# Designing a minibinder against a Leptospira VapC toxin

The target is a VapC family toxin from a type II toxin-antitoxin system of Leptospira.

Target sequence: MILIDTHIWIWWVSGSEQLKLSEKRELDKLLEPPCIVAVSLWELSLLFQLERISFKIPIFEWLELATNPSLVRILDCTPEIAKELIKLPKAMHRDPADRLILATAKANDLVLMTRDKNLDRLCKMNSLRIQNL

Starting design, a 70-residue minibinder: MKKDDLFAFVFRRLRYIRRKTKNLEEFEERLFGGEDSPDRALIRFLRKNLGFTDEDWEEFLKELEEEEEQ

Here is the predicted structure of the unmutated complex.
């Protein structure tokens, strides 16, 4: 099962050319919906408010599509994820969203799909699986 | 069929839903029958936001049938 980061999620739903063809094919063929972390909803709201993203339809309509349970599974923070957060090394950047995404992937034994170099580096340091497409 | 990126995305997800059903009758029942559901919400989204028509649906079914015959 694949966990996707916030930008991969937005690009996949929106059909953005920023999503690599290999990433798109992998996501489109999944028999189970890919996962996102609930913090991605918060990150989306910030990106929209900061005018760093825009959509061709109203944001609330896009959000209803993008969070439809037939399309994605949203993973909430659990005690198991909190345990994994505690285990993560403290030597790196203190981005709470990145730490939560990593901890969620570890707690649920998920393969992380990301283009974020900080997440990629942190995954390698913690022996997490990364979908490199 | 429309070429909008969101339209295309939803239709790719409809193909995924089709693969989870045993036949077209069950597939259409999930999308158009019964009570409200996440699957039916995809159709409402297409109609509300992307100008989806019965003709678009008939074209999709034709494409789907051709793909499954290969």
């Amino acid at each position: 099962m694949i966990l996707i980061d916030t930008h991969i999620w937005i690009w996949w739903v929106s059909g953005s050319e920023q999503l690599k063809l290999s990433e798109k094919r992998e996501l489109d063929k999944l028999l189970e919906p890919p996962c996102i972390v609930a913090v991605s909803l918060w990150e989306l709201s910030l990106l929209f408010q900061l005018e760093r993203i825009s959509f061709k339809i109203p944001i609330f309509e896009w959000l209803e599509l993008a969070t439809n349970p037939s399309l994605v599974r949203i993973l909430d923070c659990t005690p198991e994820i909190a345990k994994e957060l505690i285990k993560l090394p403290k030597a790196m950047h203190r981005d709470p969203a990145d730490r939560l995404i990593l901890a969620t992937a570890k707690a649920n034994d998920l393969v992380l799909m990301t283009r974020d170099k900080n997440l990629d580096r942190l995954c390698k340091m913690n022996s997490l699986r990364i979908q490199n497409l | 069929m429309k070429k909008d990126d969101l339209f295309a995305f939803v239709f790719r997800r409809l193909r995924y839903i089709r693969r989870k059903t045993k036949n077209l009758e069950e597939f259409e029942e999930r999308l158009f029958g019964g009570e409200d559901s996440p699957d039916r919400a995809l159709i409402r989204f297409l109609r509300k936001n992307l100008g989806f028509t019965d003709e678009d649906w008939e074209e999709f079914l034709k494409e789907l049938e051709e793909e499954e015959e290969q």

Every structure and every effect on binding described here comes from computational prediction, and none is measured.

The binder meets the target with helices 1 and 3. On helix 1, L6, F9 and V10 cover a hydrophobic patch formed by target W12, V13, I57, W62, L65 and L71, while binder R12, R13 and Y16 reach the target's D28 to L31 stretch. On helix 3, P38, D39 and L42 meet the target's N68 to L71 loop, and binder F45, K48 and N49 gather around target E61.

Each candidate is made from the best design so far and compared with it. Edits always name binder residues and carry forward only where stated.

## 1. R19N

R19, on helix 1, only grazes target L31. The R19N substitution is predicted to be roughly neutral with respect to affinity. Asparagine makes no lasting contact, and the arginine probably contributes little in this setting.

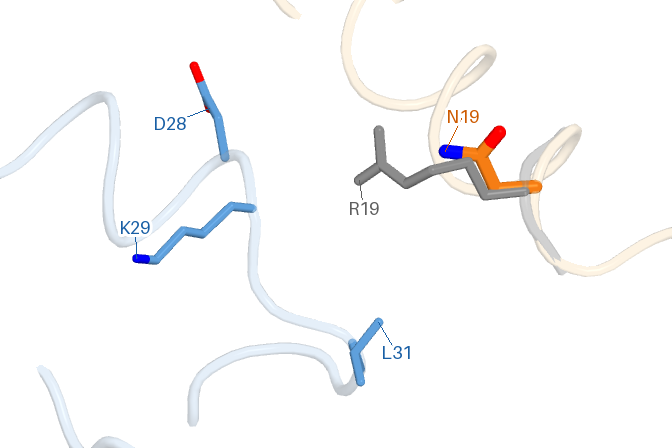
R19N beside target D28, K29 and L31, with the old side chain gray, the new one orange and target residues blue. Here and below, any dashes link polar atoms that lie close in one sampled model; the description keeps to bonds found in a majority of the models.

## 2. D5P and N49H

D5, early in helix 1, brushes target S14 and G15, while N49 hydrogen-bonds to target E61. The change seems to help predicted binding, and both edits carry forward.

P5 rests against target G15, and H49 keeps the bond to E61. Binder D4 gains a salt bridge to target K56 and binder D39 a backbone hydrogen bond to target S70, although F45 and K48 ease away from E61. Proline often suits the start of a helix, but neither edit can be credited alone.

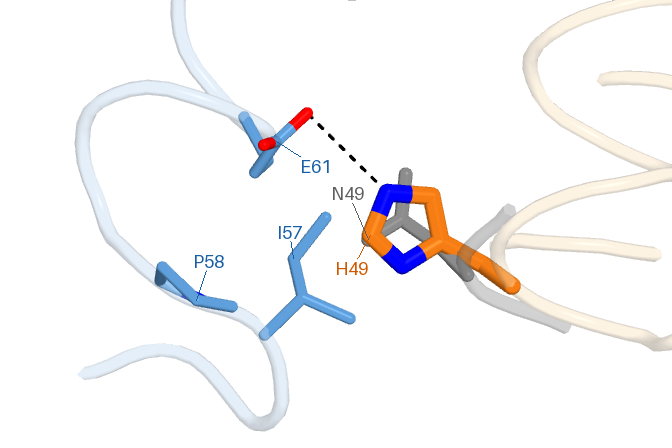
N49H with target I57, P58 and E61.

## 3. R12Y and Y16S

R12 forms a salt bridge with target D28, close to the like charge of target K24. Y16 lies against target L31 and hydrogen-bonds to its backbone. All told, this variant is predicted to bind far more weakly. It cannot be placed reliably on the target. Losing the salt bridge is a plausible cause, though the serine may also matter.

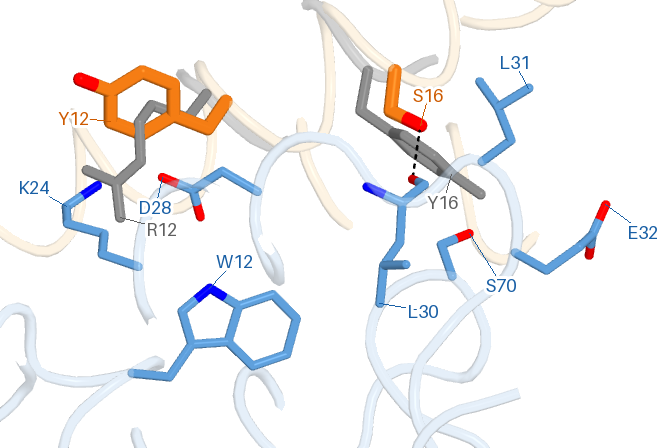
R12Y and Y16S near target K24, D28, L30 and L31.

## 4. L6V and H49T

L6 nestles among target V13, I57, W62 and L65, and H49 bonds to target E61. When L6V and H49T are applied, predicted binding should persist about unchanged.

V6 retains packing with I57 and forms a backbone hydrogen bond with target S14, while T49 also meets I57. Binder D4 loses its salt bridge and D39 its hydrogen bonds, but Y16, P38 and F45 gain contacts. These shifts may cancel out.

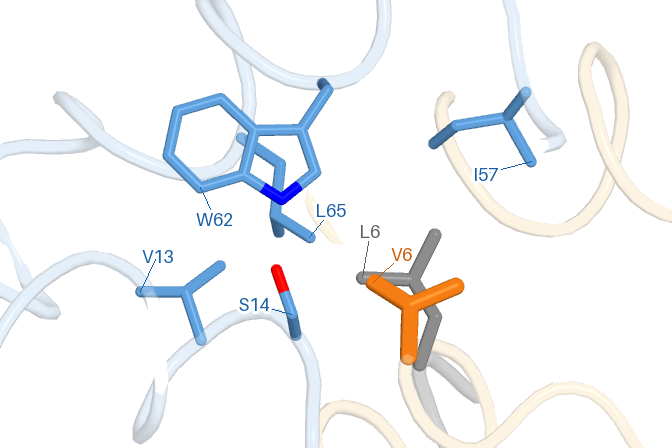
L6V among target V13, S14, I57, W62 and L65.

## 5. L6V and D39E

L6 sits in the hydrophobic patch, and D39 hydrogen-bonds to target S70 through both side chain and backbone. The double substitution reduces predicted affinity.

Valine now only skims the target, E39 bonds to S70 without the backbone link, and binder D4 loses its salt bridge. Since valine is tolerated in candidate 4, the longer glutamate or the absence of T49 may make the difference.

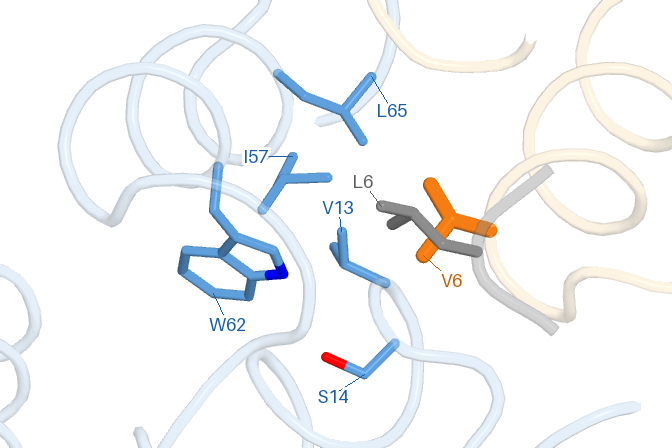
L6V with target V13, S14, I57, W62 and L65.

## 6. F9L

F9, on helix 1, presses against target W12, V13 and L71. The F9L change seems to hurt predicted binding badly. No dependable bound arrangement emerges. Leucine is hydrophobic but smaller, so this particular design may rely on the ring to settle into place.

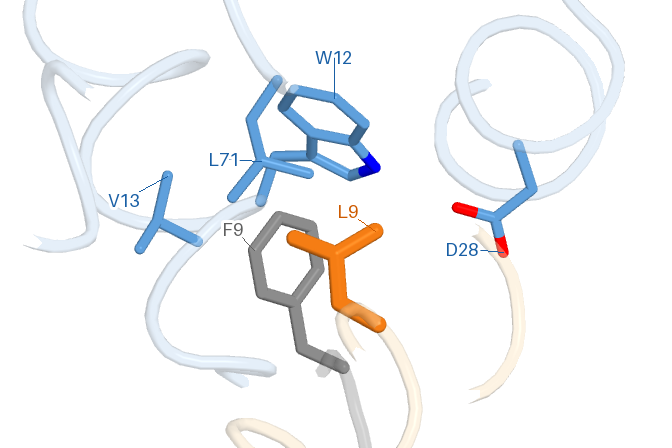
F9L with target W12, V13, D28 and L71.

## 7. L6E and R12F

L6 contacts target V13, I57, W62 and L65, and R12 pairs with target D28. All told, the variant is expected to bind much more weakly. Its position on the target is uncertain. Putting a charge against nonpolar residues and removing a salt bridge could each be costly.

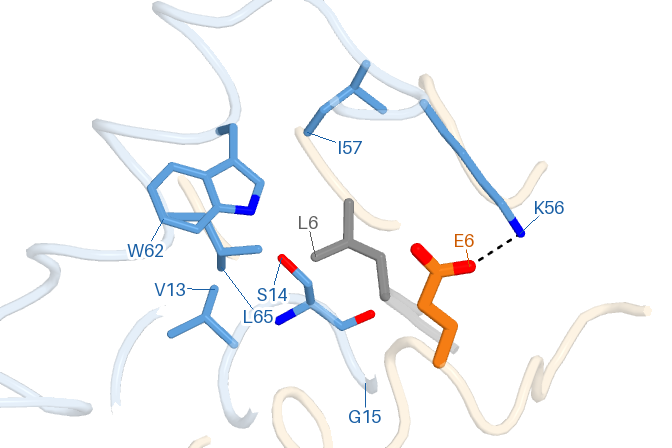
L6E near target V13, K56, I57, W62 and L65.

## 8. Y16Q and A41S

Y16 bonds to the backbone of target L31, and A41, on helix 3, lightly touches target N68. When Y16Q and A41S are applied, modelled binding should weaken sharply. There is no trustworthy complex to inspect, so contacts cannot tell us which edit is responsible.

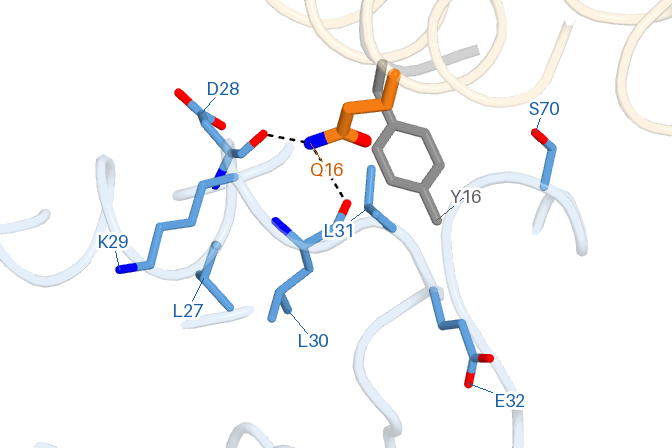
Y16Q beside target L27 through E32 and S70.

## 9. Y16A

Here Y16, with its packing and hydrogen bond at target L31, is edited alone. The Y16A substitution enhances predicted affinity and carries forward.

Alanine only brushes target D28 and L30, but binder R13 gains a salt bridge to D28 and binder K20 settles against L31. Removing the ring may let these neighbours approach. Serine and glutamine are also smaller than tyrosine, so their poor showing may reflect their partner edits, their polarity or their lower preference for helices.

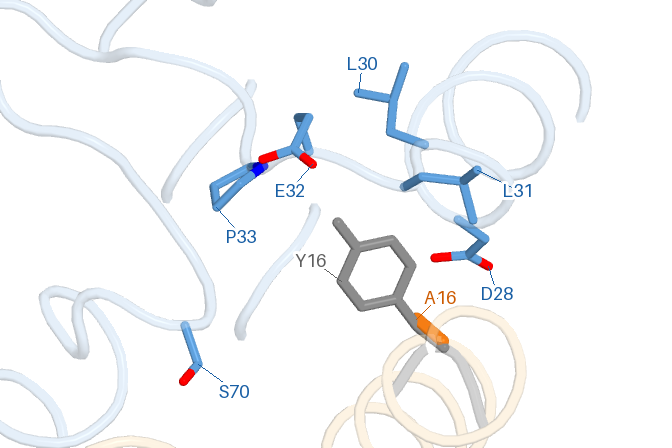
Y16A with target D28, L30, L31 and E32.

## 10. K20L and D39N

K20 now leans on target L31, and D39 holds target S70. The change seems to hurt predicted binding severely. The binder finds no well-defined placement. Each edit removes a charge from a residue facing a target loop, and either loss could be to blame.

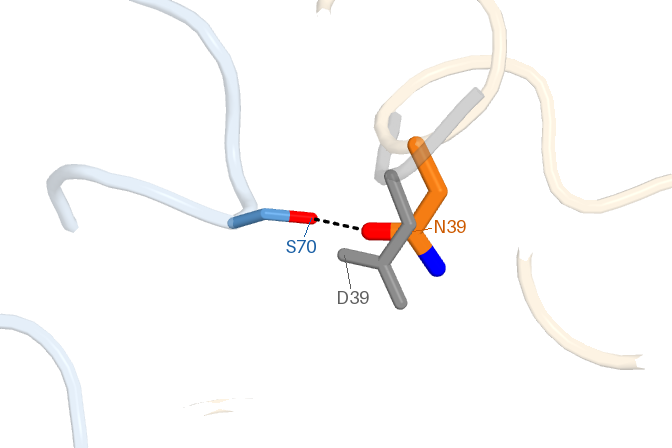
D39N beside target S70.

## 11. F9M and F45K

F9 covers target W12, V13 and L71, while F45, on helix 3, covers target I57 and L65. All told, this variant is computed to bind far more weakly. Its bound geometry is unresolved. Both helices lose an aromatic ring, and a charged lysine probably suits this nonpolar surface poorly, though the effects cannot be separated.

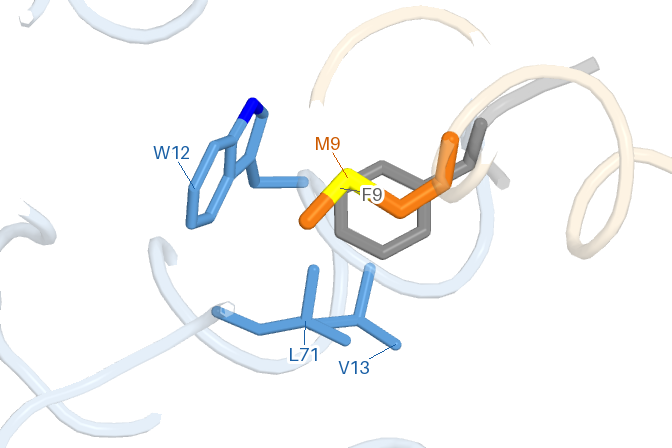
F9M with target W12, V13 and L71.

## 12. T21F and A41Q

T21 lies in a loop without consistent target contact, and A41 grazes target N68. When T21F and A41Q are applied, predicted binding should strengthen. Both edits carry forward.

Neither new side chain adds a contact. Instead, binder R13 gains hydrogen bonds to the backbone of target L27 and L30 while giving up its salt bridge, and binder R19 moves its hydrogen bond from the backbone of target D28 to that of K29. P5 loses its packing with target G15. The benefit may come indirectly, through a reseating of helix 1.

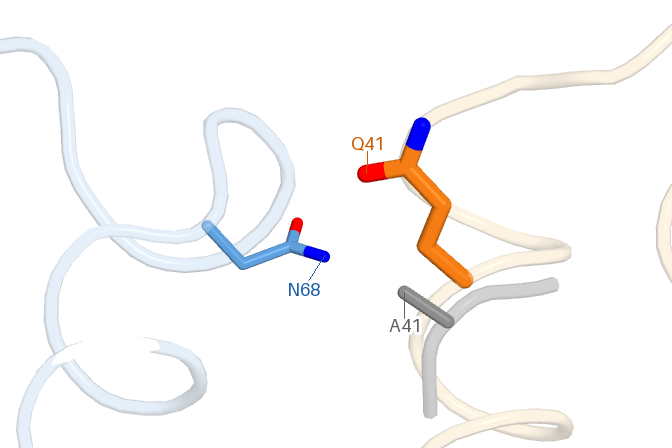
A41Q beside target N68.

## 13. K3D and L6Q

K3 is a loop residue with no regular target partner, whereas L6 contacts target V13, I57, W62 and L65. The double substitution greatly reduces predicted affinity.

D3 stays unengaged, and Q6 merely skims the patch. Helix 3 trades contacts, losing packing with target E61, E64 and N68 while gaining I57 and a salt bridge to E61. A polar residue at position 6 may unsettle this combination, but K3D could contribute.

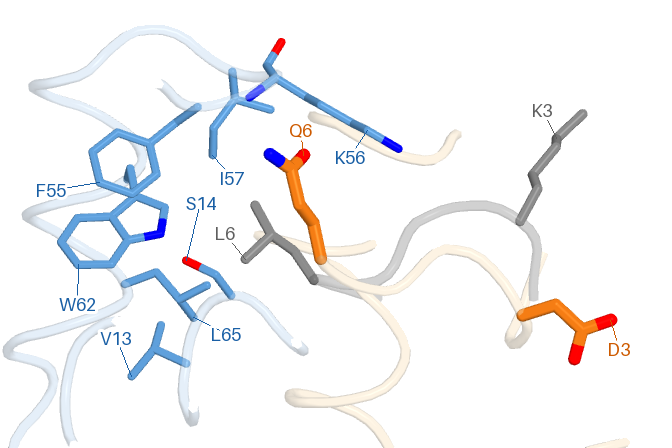
L6Q and K3D with target V13, S14, K56, I57 and L65.

## 14. L6Q and R30N

L6 occupies the hydrophobic patch, and R30, on helix 2, has no stable contact with the target. The change seems to hurt predicted binding greatly.

N30 remains out of contact, and Q6 leaves the patch for target K56. Binder F9 loses target W12, while binder R13 exchanges the backbone of target L27 and D28 for that of S70. This suggests that helix 1 slips.

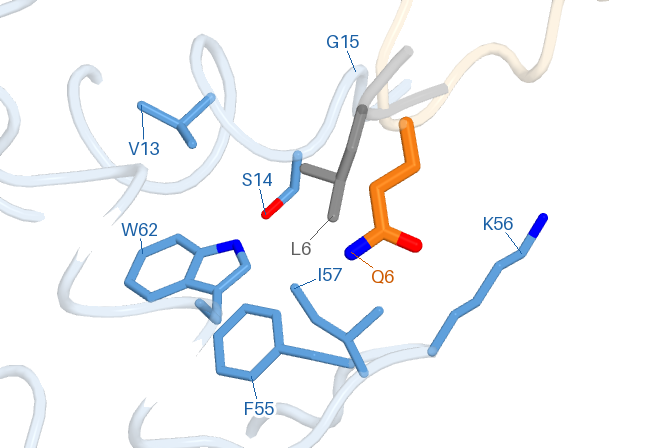
L6Q near target V13, K56, I57 and W62.

## 15. L6Q and F9L

L6 and F9 together cover target W12, V13, I57, W62, L65 and L71. All told, the variant is predicted to bind about as well as the best design so far.

Q6 hydrogen-bonds to the backbone of target V13 and lies against I57 and L65, while L9 keeps the ring's partners. The smaller leucine may let glutamine satisfy its polar group, which would explain why L6Q is tolerated here.

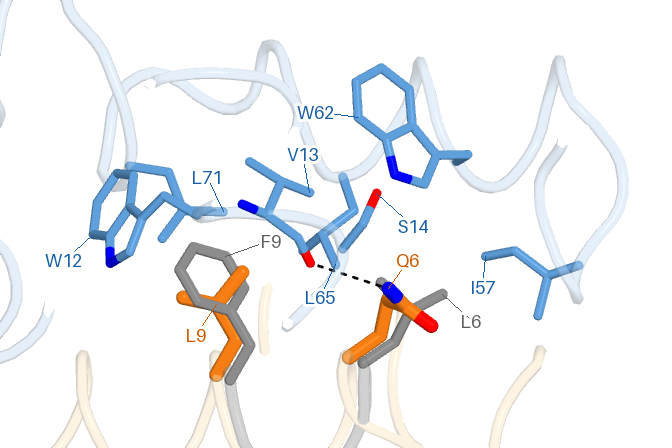
L6Q and F9L among target W12, V13, I57, L65 and L71.

## 16. E28I

Binder E28, on helix 2, makes no sustained contact with the target. When E28I is applied, predicted binding should weaken. Isoleucine makes none either, so the contacts do not explain this result.

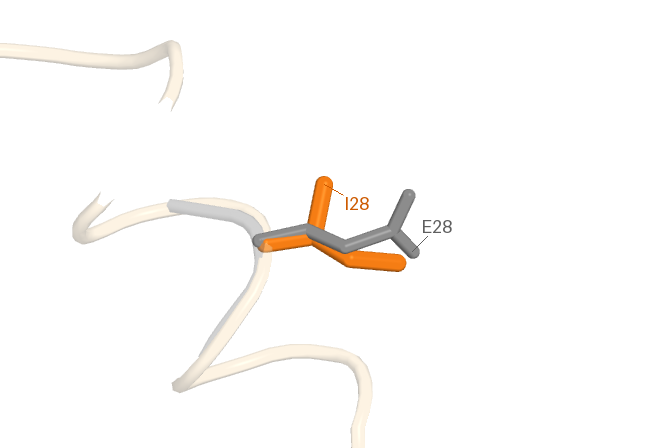
E28I, with no target residue near enough to draw.

## 17. F9L

F9 still rests on target W12, V13 and L71. This time the F9L substitution is about neutral with respect to predicted affinity.

L9 keeps those partners, and binder R13 shifts from target W12, L27 and D28 toward L31 and S70. The contrast with candidate 6 suggests that Y16A, T21F and A41Q, in some combination, make the ring less necessary.

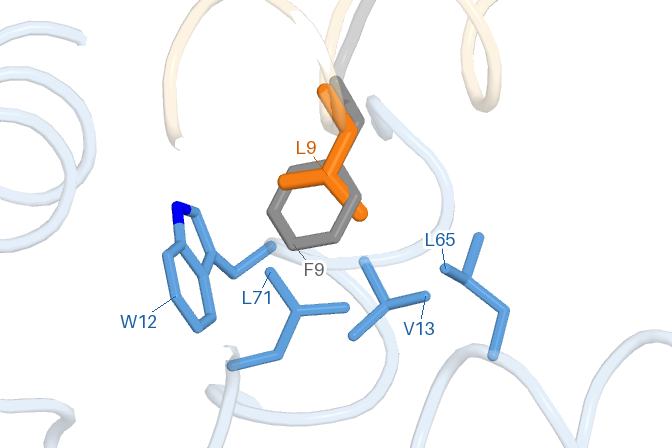
F9L with target W12, V13, L65 and L71.

## 18. F52A and K62R

Neither binder F52, in a loop, nor binder K62, on helix 4, engages the target consistently. The change seems to hurt predicted binding.

The new residues also stay clear, while binder K20 and F45 gain contact with target L31 and I57, respectively. These contacts do not explain the decline. One possibility is that F52 supports the binder's own fold.

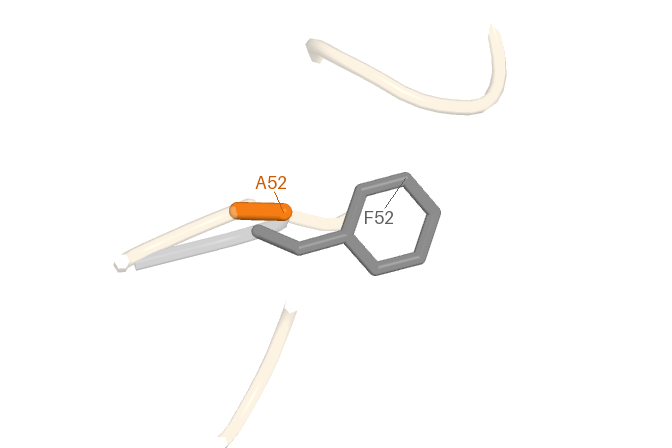
F52A, with no target residue close enough to show.

## The best design and what the target wants

Candidate 12 is the best overall, carrying D5P, Y16A, T21F, A41Q and N49H. Its predicted binding is far better than that of the starting design, and its interface is modelled with confidence.

Final sequence: MKKDPLFAFVFRRLRAIRRKFKNLEEFEERLFGGEDSPDRQLIRFLRKHLGFTDEDWEEFLKELEEEEEQ

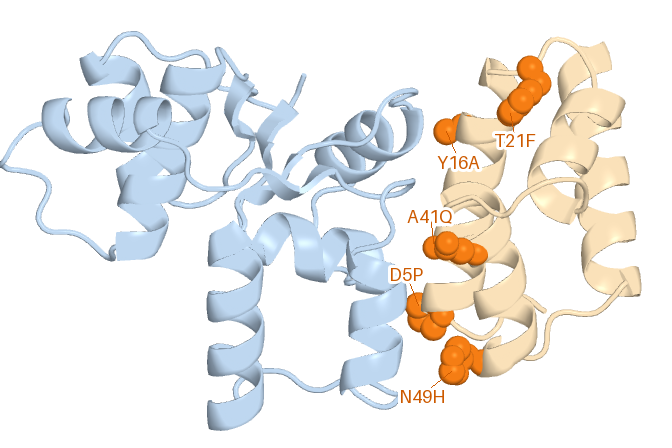
The final complex, with the target pale blue, the binder pale orange and side chains that differ from the start as orange spheres.

The predictions favor a hydrophobic centre, with binder L6, F9, V10, L42 and F45 covering target W12, V13, I57, W62, L65 and L71. Leucine at 6 and phenylalanine at 9 are the dependable choices, as alternatives are tolerated only in certain combinations.

Around that centre, they favor polar side chains. Binder R12 pairs with target D28, and the long, basic R13, R19 and K20 bond to the target backbone from L27 to L31, with K20 also pairing with target E32. Alanine is preferred over tyrosine at binder position 16. On helix 3, P38 and D39 hold the target's N68 to S70 loop, and H49 hydrogen-bonds to target E61.

The predictions discourage charges at binder positions 6 and 45, aromatic residues at 12, and replacement of K20 or D39, although all of that evidence comes from paired edits. They also counsel care away from the interface, where an edit such as E28I can lower predicted affinity without touching the target.